User: The target is a bacterial NIPSNAP domain-containing protein: MDLSAIVQDIHRLNHQLELFERKYGVMSYTFYESYISGEEPGNDAWVLDFEKWAGLYEVWRDRQQAYEDAVQHIREEQPSLSKVIQAVAA

The starting minibinder is: MEDFKEFLEAISSEYDSEFRDLFEQMFKEYEQAIEKYDDFDNFDEAFDYIDKKNSSLFEKVKKSKGSSKKSKKKFFKGLRLAFIFYIRKFFKR

The two are predicted to dock like this:
């Protein structure tokens, strides 16, 4: 997967995460830390939303890691910012 | 072996046997989504399709009699794991 595709993945995920953040008034990191540690939803109407939110956040973390890995590989082969930017533009 | 079959076996400890048919239905629908939405540009459509199907499965489990709160929570965790599996597979093609 090229770097620009990873960036697009991240932006699409951020959009979905932002919808949940606005709806529930907390940032995704804060939500995820509490929810994955075992805190139950305070309202049964939130159960499906919280599962979707947690899943989106986990995929977002995977995409962030993929971005970092891709950038690191480019830098190790061609260690300059210009080359990283040119790889994204290709 | 089919990726969803291997995934179902991997999460078998995350759901009670009473929900097995619902998980099988869910994976069938995920396979349809992967085949139908074979391009990254279809992400929003694929997400909406799965969201509608998961909402239906969620309501069936929520209304289920004889199921404990713990059993239902395991099913909902299974939904998240399956959702993550589908999204990862969608992006890695």
């Amino acid at each position: 997967m090229d770097l620009s595709a990873i960036v697009q993945d991240i932006h699409r995920l951020n959009h979905q995460l932002e919808l949940f953040e606005r709806k529930y008034g907390v940032m995704s990191y804060t939500f995820y830390e509490s929810y994955i540690s075992g805190e139950e939803p305070g309202n049964d109407a939130w159960v499906l939303d919280f599962e979707k939110w947690a899943g989106l956040y986990e995929v977002w973390r995977d995409r962030q890691q993929a971005y970092e890995d891709a950038v690191q590989h480019i830098r190790e082969e061609q260690p300059s910012l210009s080359k990283v930017i040119q790889a994204v533009a290709a | 072996m089919e990726d969803f079959k291997e995934f179902l076996e991997a999460i078998s400890s995350e759901y009670d046997s009473e929900f097995r048919d619902l998980f099988e239905q869910m994976f069938k629908e995920y396979e349809q989504a992967i085949e139908k939405y074979d391009d990254f540009d279809n992400f929003d459509e694929a997400f909406d399709y799965i969201d509608k199907k998961n909402s239906s499965l969620f309501e069936k489990v929520k209304k289920s009699k004889g199921s404990s709160k713990k059993s239902k929570k395991k099913f909902f965790k299974g939904l998240r794991l399956a959702f993550i599996f589908y999204i990862r597979k969608f992006f890695k093609r």

Advisor: None of these binders has been made or tested, so all structures and binding effects are predictions.

User: What do the binder mutations Phe43Tyr and Lys62Arg do?

Advisor: Both sit in helix 3, with no contacts to assign because the starting binder cannot be placed reliably on the target. The pair is predicted to be harmless but brings no gain. Placement remains uncertain, and the start stays as the baseline.

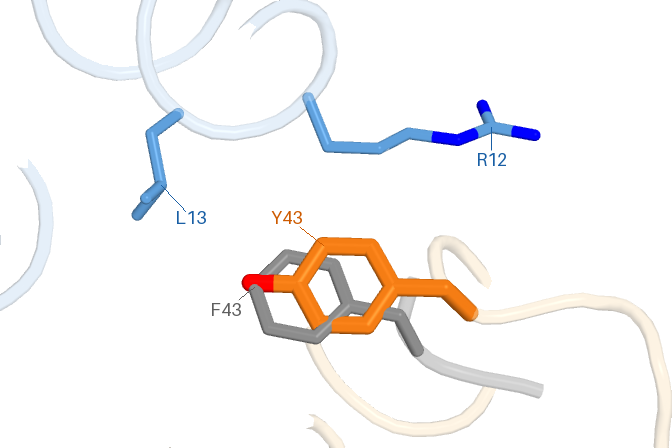
Binder Phe43Tyr with target Arg12 and Leu13, showing the old side chain in gray, the new in orange and target residues in blue. Only one of the repeated predictions is pictured each time, with dashes for its possible hydrogen bonds; only those that persist from model to model count as bonds in the text.

User: What about Ser55Arg?

Advisor: Ser55, also in helix 3, likewise has no defined partner. The mutation is predicted to be helpful and enters the baseline. The binder now docks convincingly, with Arg55 lying against target Leu48 and forming a salt bridge to Asp49. A long, positive side chain probably suits this mix of hydrocarbon and acid, despite the target's positive Lys52 nearby.

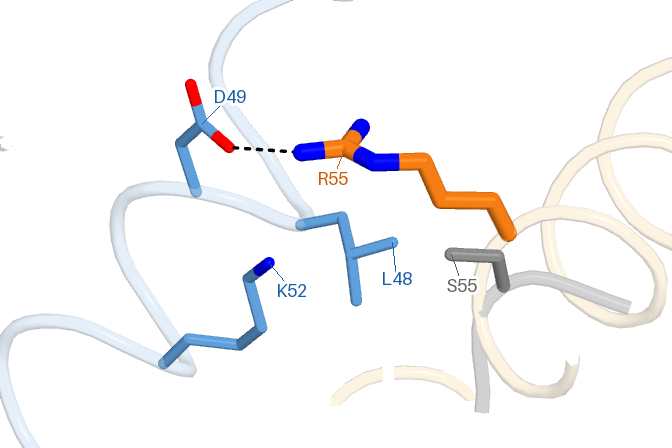
Binder Ser55Arg with target Leu48, Asp49 and Lys52.

User: And Phe43Tyr with Phe91Ala?

Advisor: Phe43 rests on target Arg12, while Phe91, in helix 4, covers target Asp9, Leu13, Val59 and Arg63. This step is predicted to be harmful, so the baseline stays. Reliable docking disappears, perhaps because alanine is too small to cover that patch, though Tyr43 may contribute.

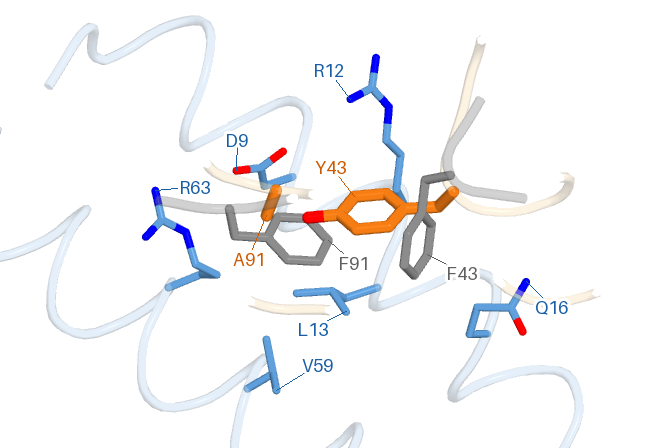
Binder Phe91Ala and Phe43Tyr with target Asp9, Arg12, Leu13, Val59 and Arg63.

User: How do Phe40Gln and Phe91Tyr fare?

Advisor: Phe40, in a loop, touches target Asp9, part of the patch under Phe91. The pair is predicted to be harmful and is dropped. Again the binder has no dependable placement. Both mutations add polar groups, which may be costly to bury here.

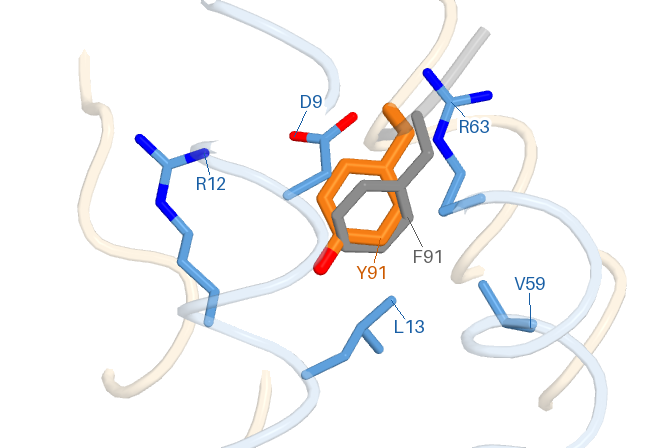
Binder Phe91Tyr with target Asp9, Arg12, Leu13, Val59 and Arg63.

User: What happens with Phe40Lys and Ile84Val?

Advisor: Phe40 lies against target Asp9, and Ile84, in helix 4, against target Gly55. This step is predicted to be very helpful and becomes the baseline. Lys40 forms a salt bridge to target Asp9 and, despite their like charges, contacts target Arg12 with a backbone hydrogen bond. Val84 keeps the Gly55 contact. Binder Phe43 gains target Leu13 and Leu56, and binder Phe47 gains target Phe20, while Phe91 leaves target Val59. Charge pairing and broader hydrophobic packing could explain the gain, but neither mutation is isolated.

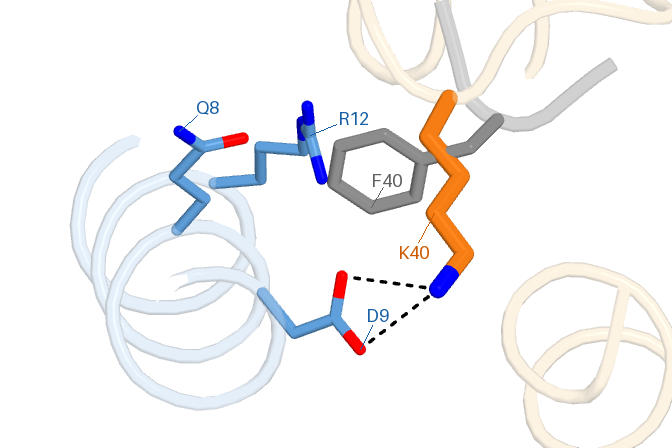
Binder Phe40Lys with target Gln8, Asp9 and Arg12.

User: What about Lys77Arg and Arg88Gln?

Advisor: These helix 4 residues form salt bridges, Lys77 to target Glu51 and Arg88 to target Asp62. Changing them is predicted to be harmless, and the baseline stands. Arg77 keeps its bridge, while Gln88 hydrogen-bonds to Asp62 and leans on target Val59, which plausibly makes for an even trade.

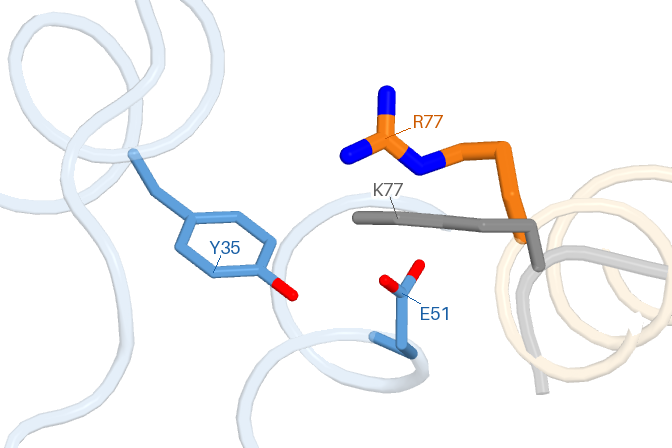
Binder Lys77Arg with target Tyr35 and Glu51.

User: And Lys69Arg, Lys77Arg and Phe91Leu together?

Advisor: Along helix 4, Lys69 has no lasting partner, Lys77 pairs with target Glu51, and Phe91 touches target Asp9, Arg12 and Leu13. The set is predicted to be neutral and is not kept. Arg69 remains free, Arg77 only grazes Glu51, and binder Phe43 loses target Leu56. Leu91 still covers Asp9 and Leu13, which may be enough.

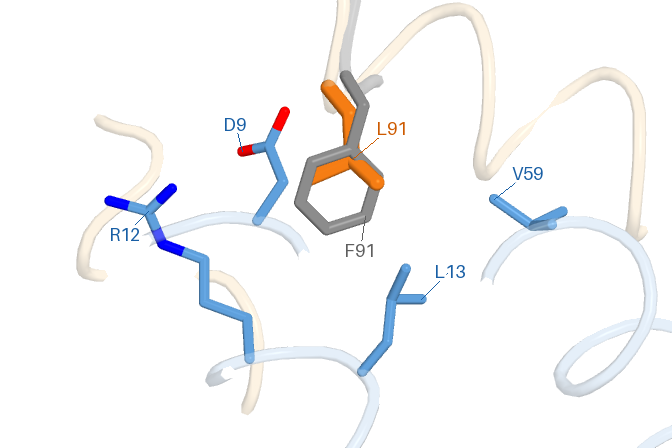
Binder Phe91Leu with target Asp9, Arg12, Leu13 and Val59.

User: What do Phe47Leu, Phe58Tyr and Leu79Phe do?

Advisor: In helix 3, Phe47 contacts target Gln16, Phe20, Lys52 and Leu56, and Phe58 contacts target Val47 and Leu48. Leu79, in helix 4, just brushes Leu48. The combination is predicted to be helpful, and all three join the baseline. Leu47 keeps only Gln16 and Lys52, Tyr58 retains its partners, and Phe79 settles against target Leu48 and Glu51. Binder Arg80 and Ile87 gain packing with target Glu58 and Leu56, respectively. A closer fit along helix 4 may outweigh the salt bridges lost by binder Asp51 and Lys73.

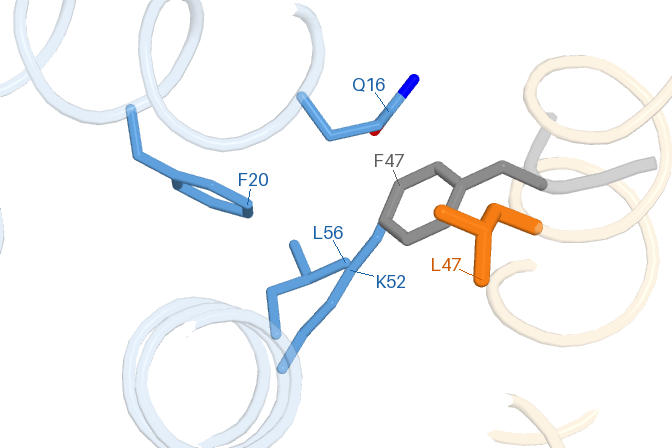
Binder Phe47Leu with target Gln16, Phe20, Lys52 and Leu56.

User: How about Lys73Ala with Phe83Asn?

Advisor: Both are in helix 4, where Lys73 skims target Glu40 and Phe83 lies across target Glu51 and Lys52. The step is predicted to be harmful and is discarded. Ala73 has no stable contact, and Asn83 hardly reaches the old partners. Binder Arg55 loses its salt bridge, though binder Asp51 regains its own with target Lys52. Asparagine is probably too small and polar to cover the hydrocarbon stems of those charged target residues.

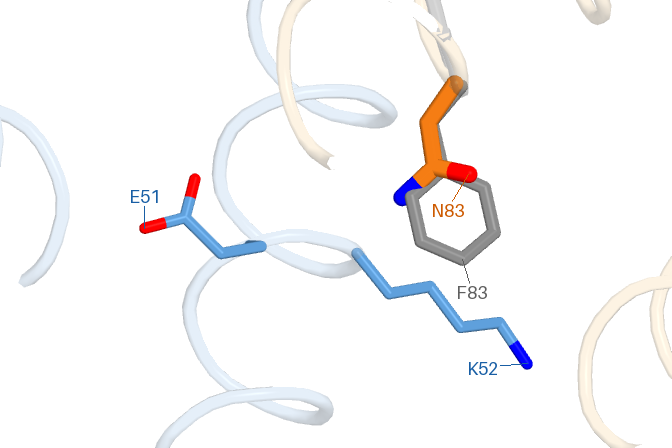
Binder Phe83Asn with target Glu51 and Lys52.

User: What comes of Phe79Trp and Arg80Tyr?

Advisor: Phe79 touches target Leu48 and Glu51. Its neighbor Arg80 contacts target Glu51, Ala54 and Glu58, with a backbone hydrogen bond to Glu51 and a salt bridge to Glu58. Replacing them is predicted to be harmful, so both stay. Trp79 keeps only Leu48, Tyr80 sits against target Tyr35, Ala54 and Gly55, and binder Lys77 loses its salt bridge. This acidic stretch seems to prefer positive charge to extra aromatic bulk.

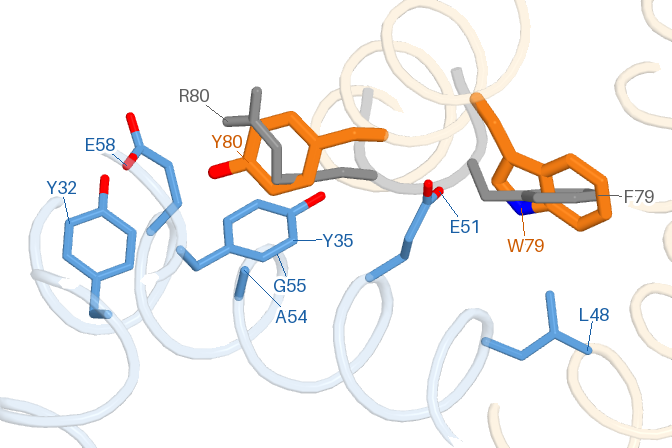
Binder Arg80Tyr and Phe79Trp with target Tyr35, Leu48, Glu51, Ala54 and Glu58.

User: And Leu47Phe, Asp48Leu and Phe91Trp?

Advisor: Leu47 contacts target Gln16 and Lys52, neighboring Asp48 has no regular partner, and Phe91 covers target Asp9, Arg12 and Leu13. The set is predicted to be very harmful and is dropped. Phe47 touches target Gln16 and Phe20, the binder's new Leu48 finds nothing, and Trp91 keeps the same partners. Binder Phe79, Arg80 and Ile87 each lose some packing, suggesting that the larger rings displace helix 4.

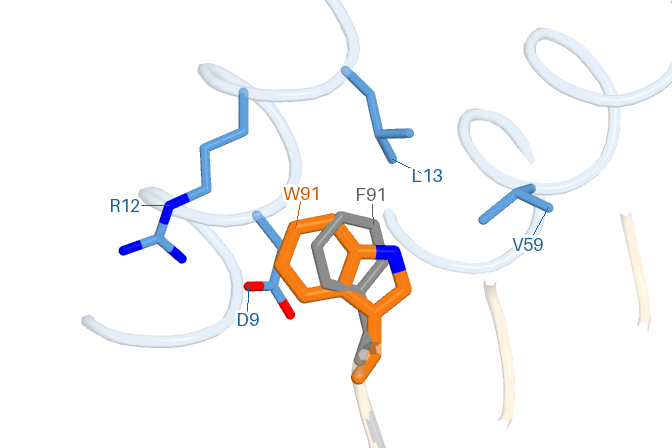
Binder Phe91Trp with target Asp9, Arg12, Leu13 and Val59.

User: What do Lys77Arg and Phe91Leu do on this baseline?

Advisor: Lys77 now hydrogen-bonds to target Tyr35 as well as pairing with Glu51, and Phe91 occupies the same patch. The pair is predicted to be harmless, leaving the baseline unchanged. Arg77 scarcely meets Glu51, and Leu91 holds target Asp9 and Leu13. Some packing slips elsewhere, but a new salt bridge from binder Arg80 to Glu51 may compensate.

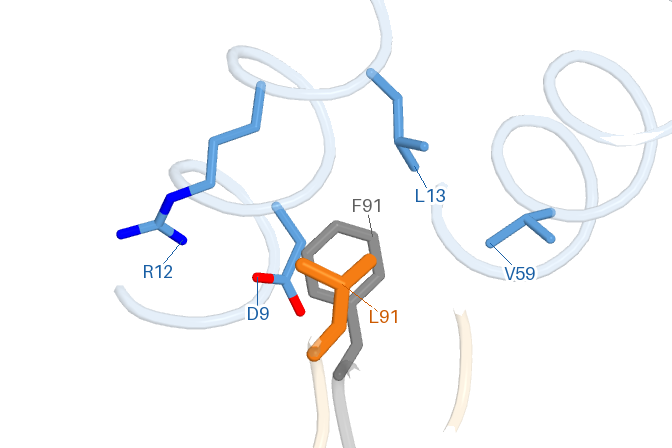
Binder Phe91Leu with target Asp9, Arg12, Leu13 and Val59.

User: What about Lys77Val and Phe79Gln?

Advisor: Lys77 engages target Tyr35 and Glu51, and Phe79 rests on target Leu48 and Glu51. This step is predicted to be severely harmful and is not kept. Val77 only brushes Glu51, as Gln79 does Leu48. Removing a charge pair and hydrophobic cover together probably costs more than the salt bridges regained elsewhere can repay.

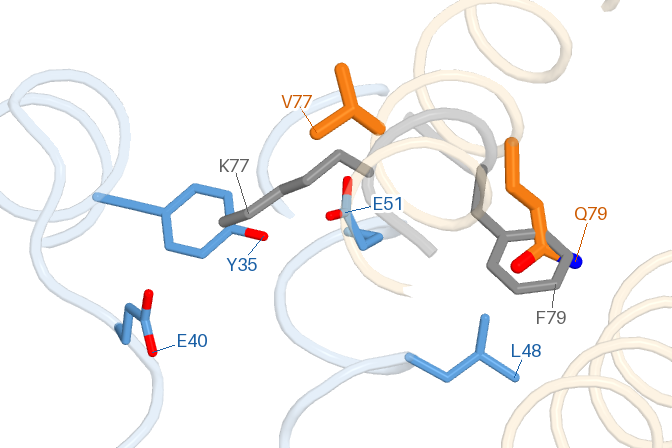
Binder Phe79Gln and Lys77Val with target Tyr35, Glu40, Leu48 and Glu51.

User: How do Asp44Glu and Phe83His fare?

Advisor: Binder Asp44, in helix 3, hydrogen-bonds to target His15 and Gln16, while Phe83 spans target Glu51 and Lys52. The mutations are predicted to be harmful together, so the baseline holds. Glu44 loses the hydrogen bonds, and His83 keeps only Lys52. Glutamate may be too long for that geometry, and histidine offers less hydrophobic surface, so either could be responsible.

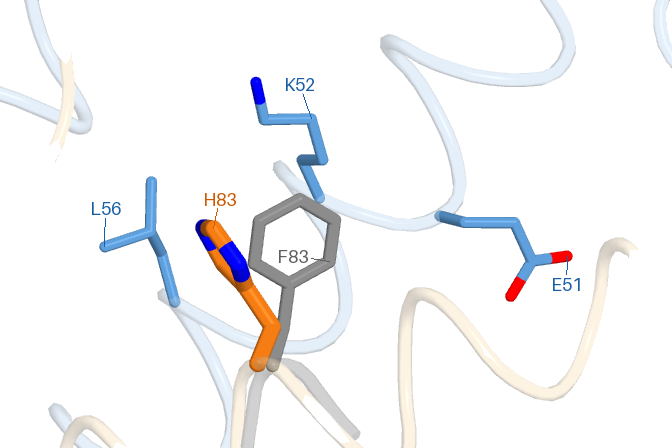
Binder Phe83His with target Glu51, Lys52 and Leu56.

User: And Lys40Tyr with Phe76Tyr?

Advisor: Lys40 pairs with target Asp9 and contacts Arg12, while Phe76, in helix 4, sits on target Val47. The step is predicted to be harmful and is set aside. Tyr76 keeps Val47. Tyr40 hydrogen-bonds to Asp9 and lies against target Gln8 and Arg12, but these contacts may not replace the salt bridge.

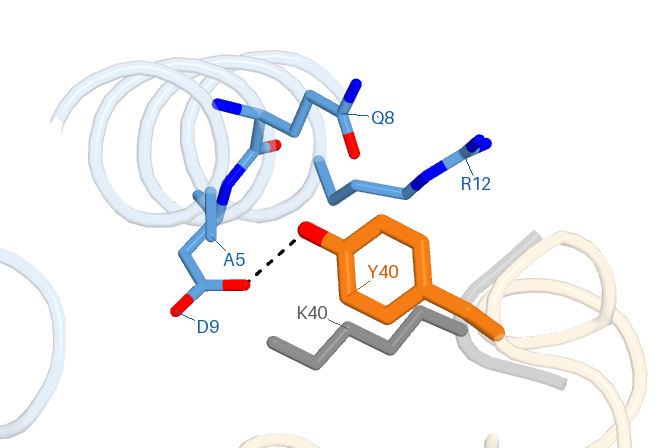
Binder Lys40Tyr with target Ala5, Gln8, Asp9 and Arg12.

User: What happens with Asp21Lys and Arg88Glu?

Advisor: Asp21, in helix 2, makes no persistent contact, and Arg88 pairs with target Asp62. Reversing both charges is predicted to be harmless, with no gain to carry forward. Lys21 stays unengaged. Glu88 sits near the like-charged Asp62 but bridges to target Arg63, so this spot apparently offers a partner for either charge.

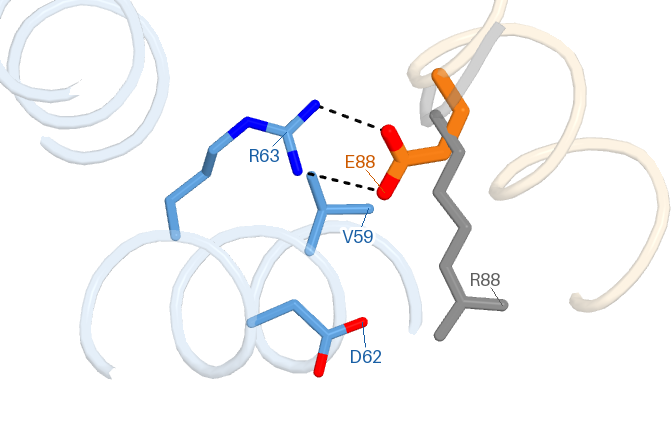
Binder Arg88Glu with target Val59, Asp62 and Arg63.

User: What about Arg55Ile and Ile87Arg?

Advisor: Arg55 contacts target Leu48 and pairs with Asp49, while Ile87, in helix 4, nestles against target Leu56 and Val59. The exchange is predicted to be very harmful and is discarded. The binder no longer docks reliably, so new contacts cannot be assigned. Likely causes are the lost salt bridge and a charge placed against a hydrophobic patch.

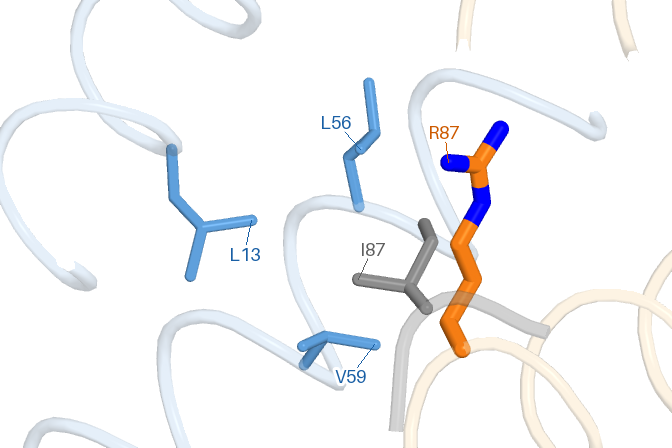
Binder Ile87Arg with target Leu13, Leu56 and Val59.

User: And Phe83Tyr with Phe91Leu?

Advisor: Phe83 lies across target Glu51 and Lys52, and Phe91 across target Asp9, Arg12 and Leu13. The pair is predicted to be helpful and becomes the baseline. Tyr83 keeps Lys52, and Leu91 keeps Asp9 and Leu13. Binder Asp51 regains its bridge to Lys52 and binder Arg80 reaches target Ile36, but binder Arg55 and Lys77 lose their salt bridges. These mixed changes do not clearly explain the gain. The earlier neutral steps containing Phe91Leu point toward Tyr83, without isolating it.

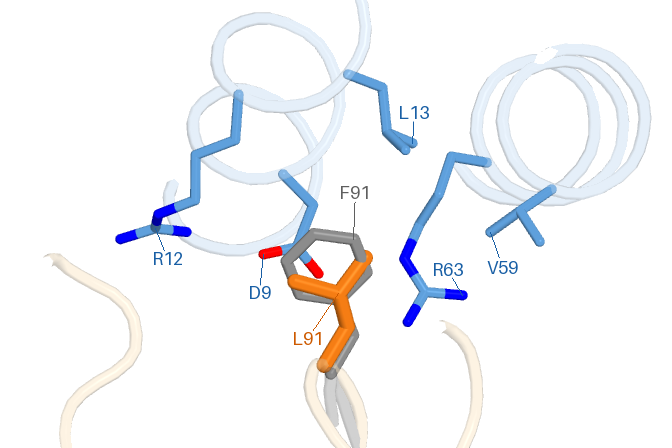
Binder Phe91Leu with target Asp9, Arg12, Leu13, Val59 and Arg63.

User: Which design is best overall?

Advisor: The best is this baseline: MEDFKEFLEAISSEYDSEFRDLFEQMFKEYEQAIEKYDDKDNFDEALDYIDKKNRSLYEKVKKSKGSSKKSKKKFFKGFRLAYVFYIRKFLKR

It carries Phe40Lys, Phe47Leu, Ser55Arg, Phe58Tyr, Leu79Phe, Phe83Tyr, Ile84Val and Phe91Leu. It is predicted to be far better than the start, with a confidently modelled interface.

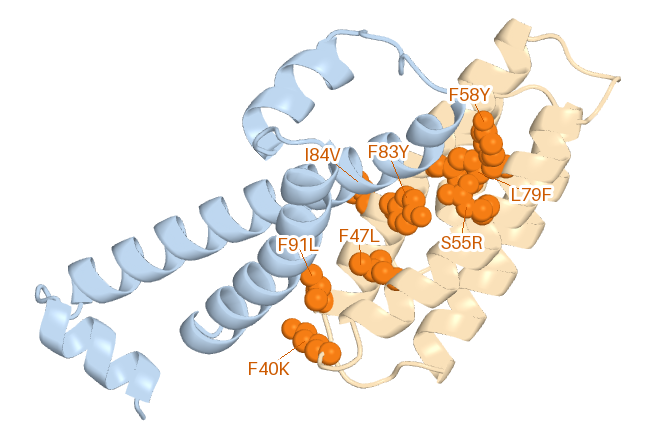
The final complex, with the target in pale blue, the binder in pale orange and side chains that differ from the start as orange spheres.

User: What does this target want from a binder?

Advisor: The predictions favor a hydrophobic face on helices 3 and 4, bordered by matching charges. Binder aromatics at 58, 76 and 79 cover target Val47 and Leu48, Phe43 covers target Arg12, Leu13 and Gln16, and tyrosine or phenylalanine at 83 lies along target Lys52. Aliphatic side chains suit binder position 47 against target Gln16 and Lys52, 84 against Gly55, 87 against Leu56 and Val59, and 91 against Asp9 and Leu13.

Among polar binder residues, they favor Lys40 by target Asp9, Asp44 by target His15 and Gln16, Lys77 near target Tyr35 and Glu51, and Arg80 by target Glu58. Arg55, against target Leu48, is the only gain traced to a single mutation, though its salt bridge appears dispensable later. Binder Asp41, Asp51 and Lys62 add bridges to target Arg12, Lys52 and Asp44, respectively, while position 88 tolerates either charge or glutamine.

The warnings are less certain because they come from combined mutations. The predictions disfavor glutamine or tryptophan at 79, smaller polar residues at 83, arginine at 87, and alanine, tyrosine or tryptophan at 91. They also argue against lengthening binder Asp44 or removing the positive charge at 40, 55, 77 or 80.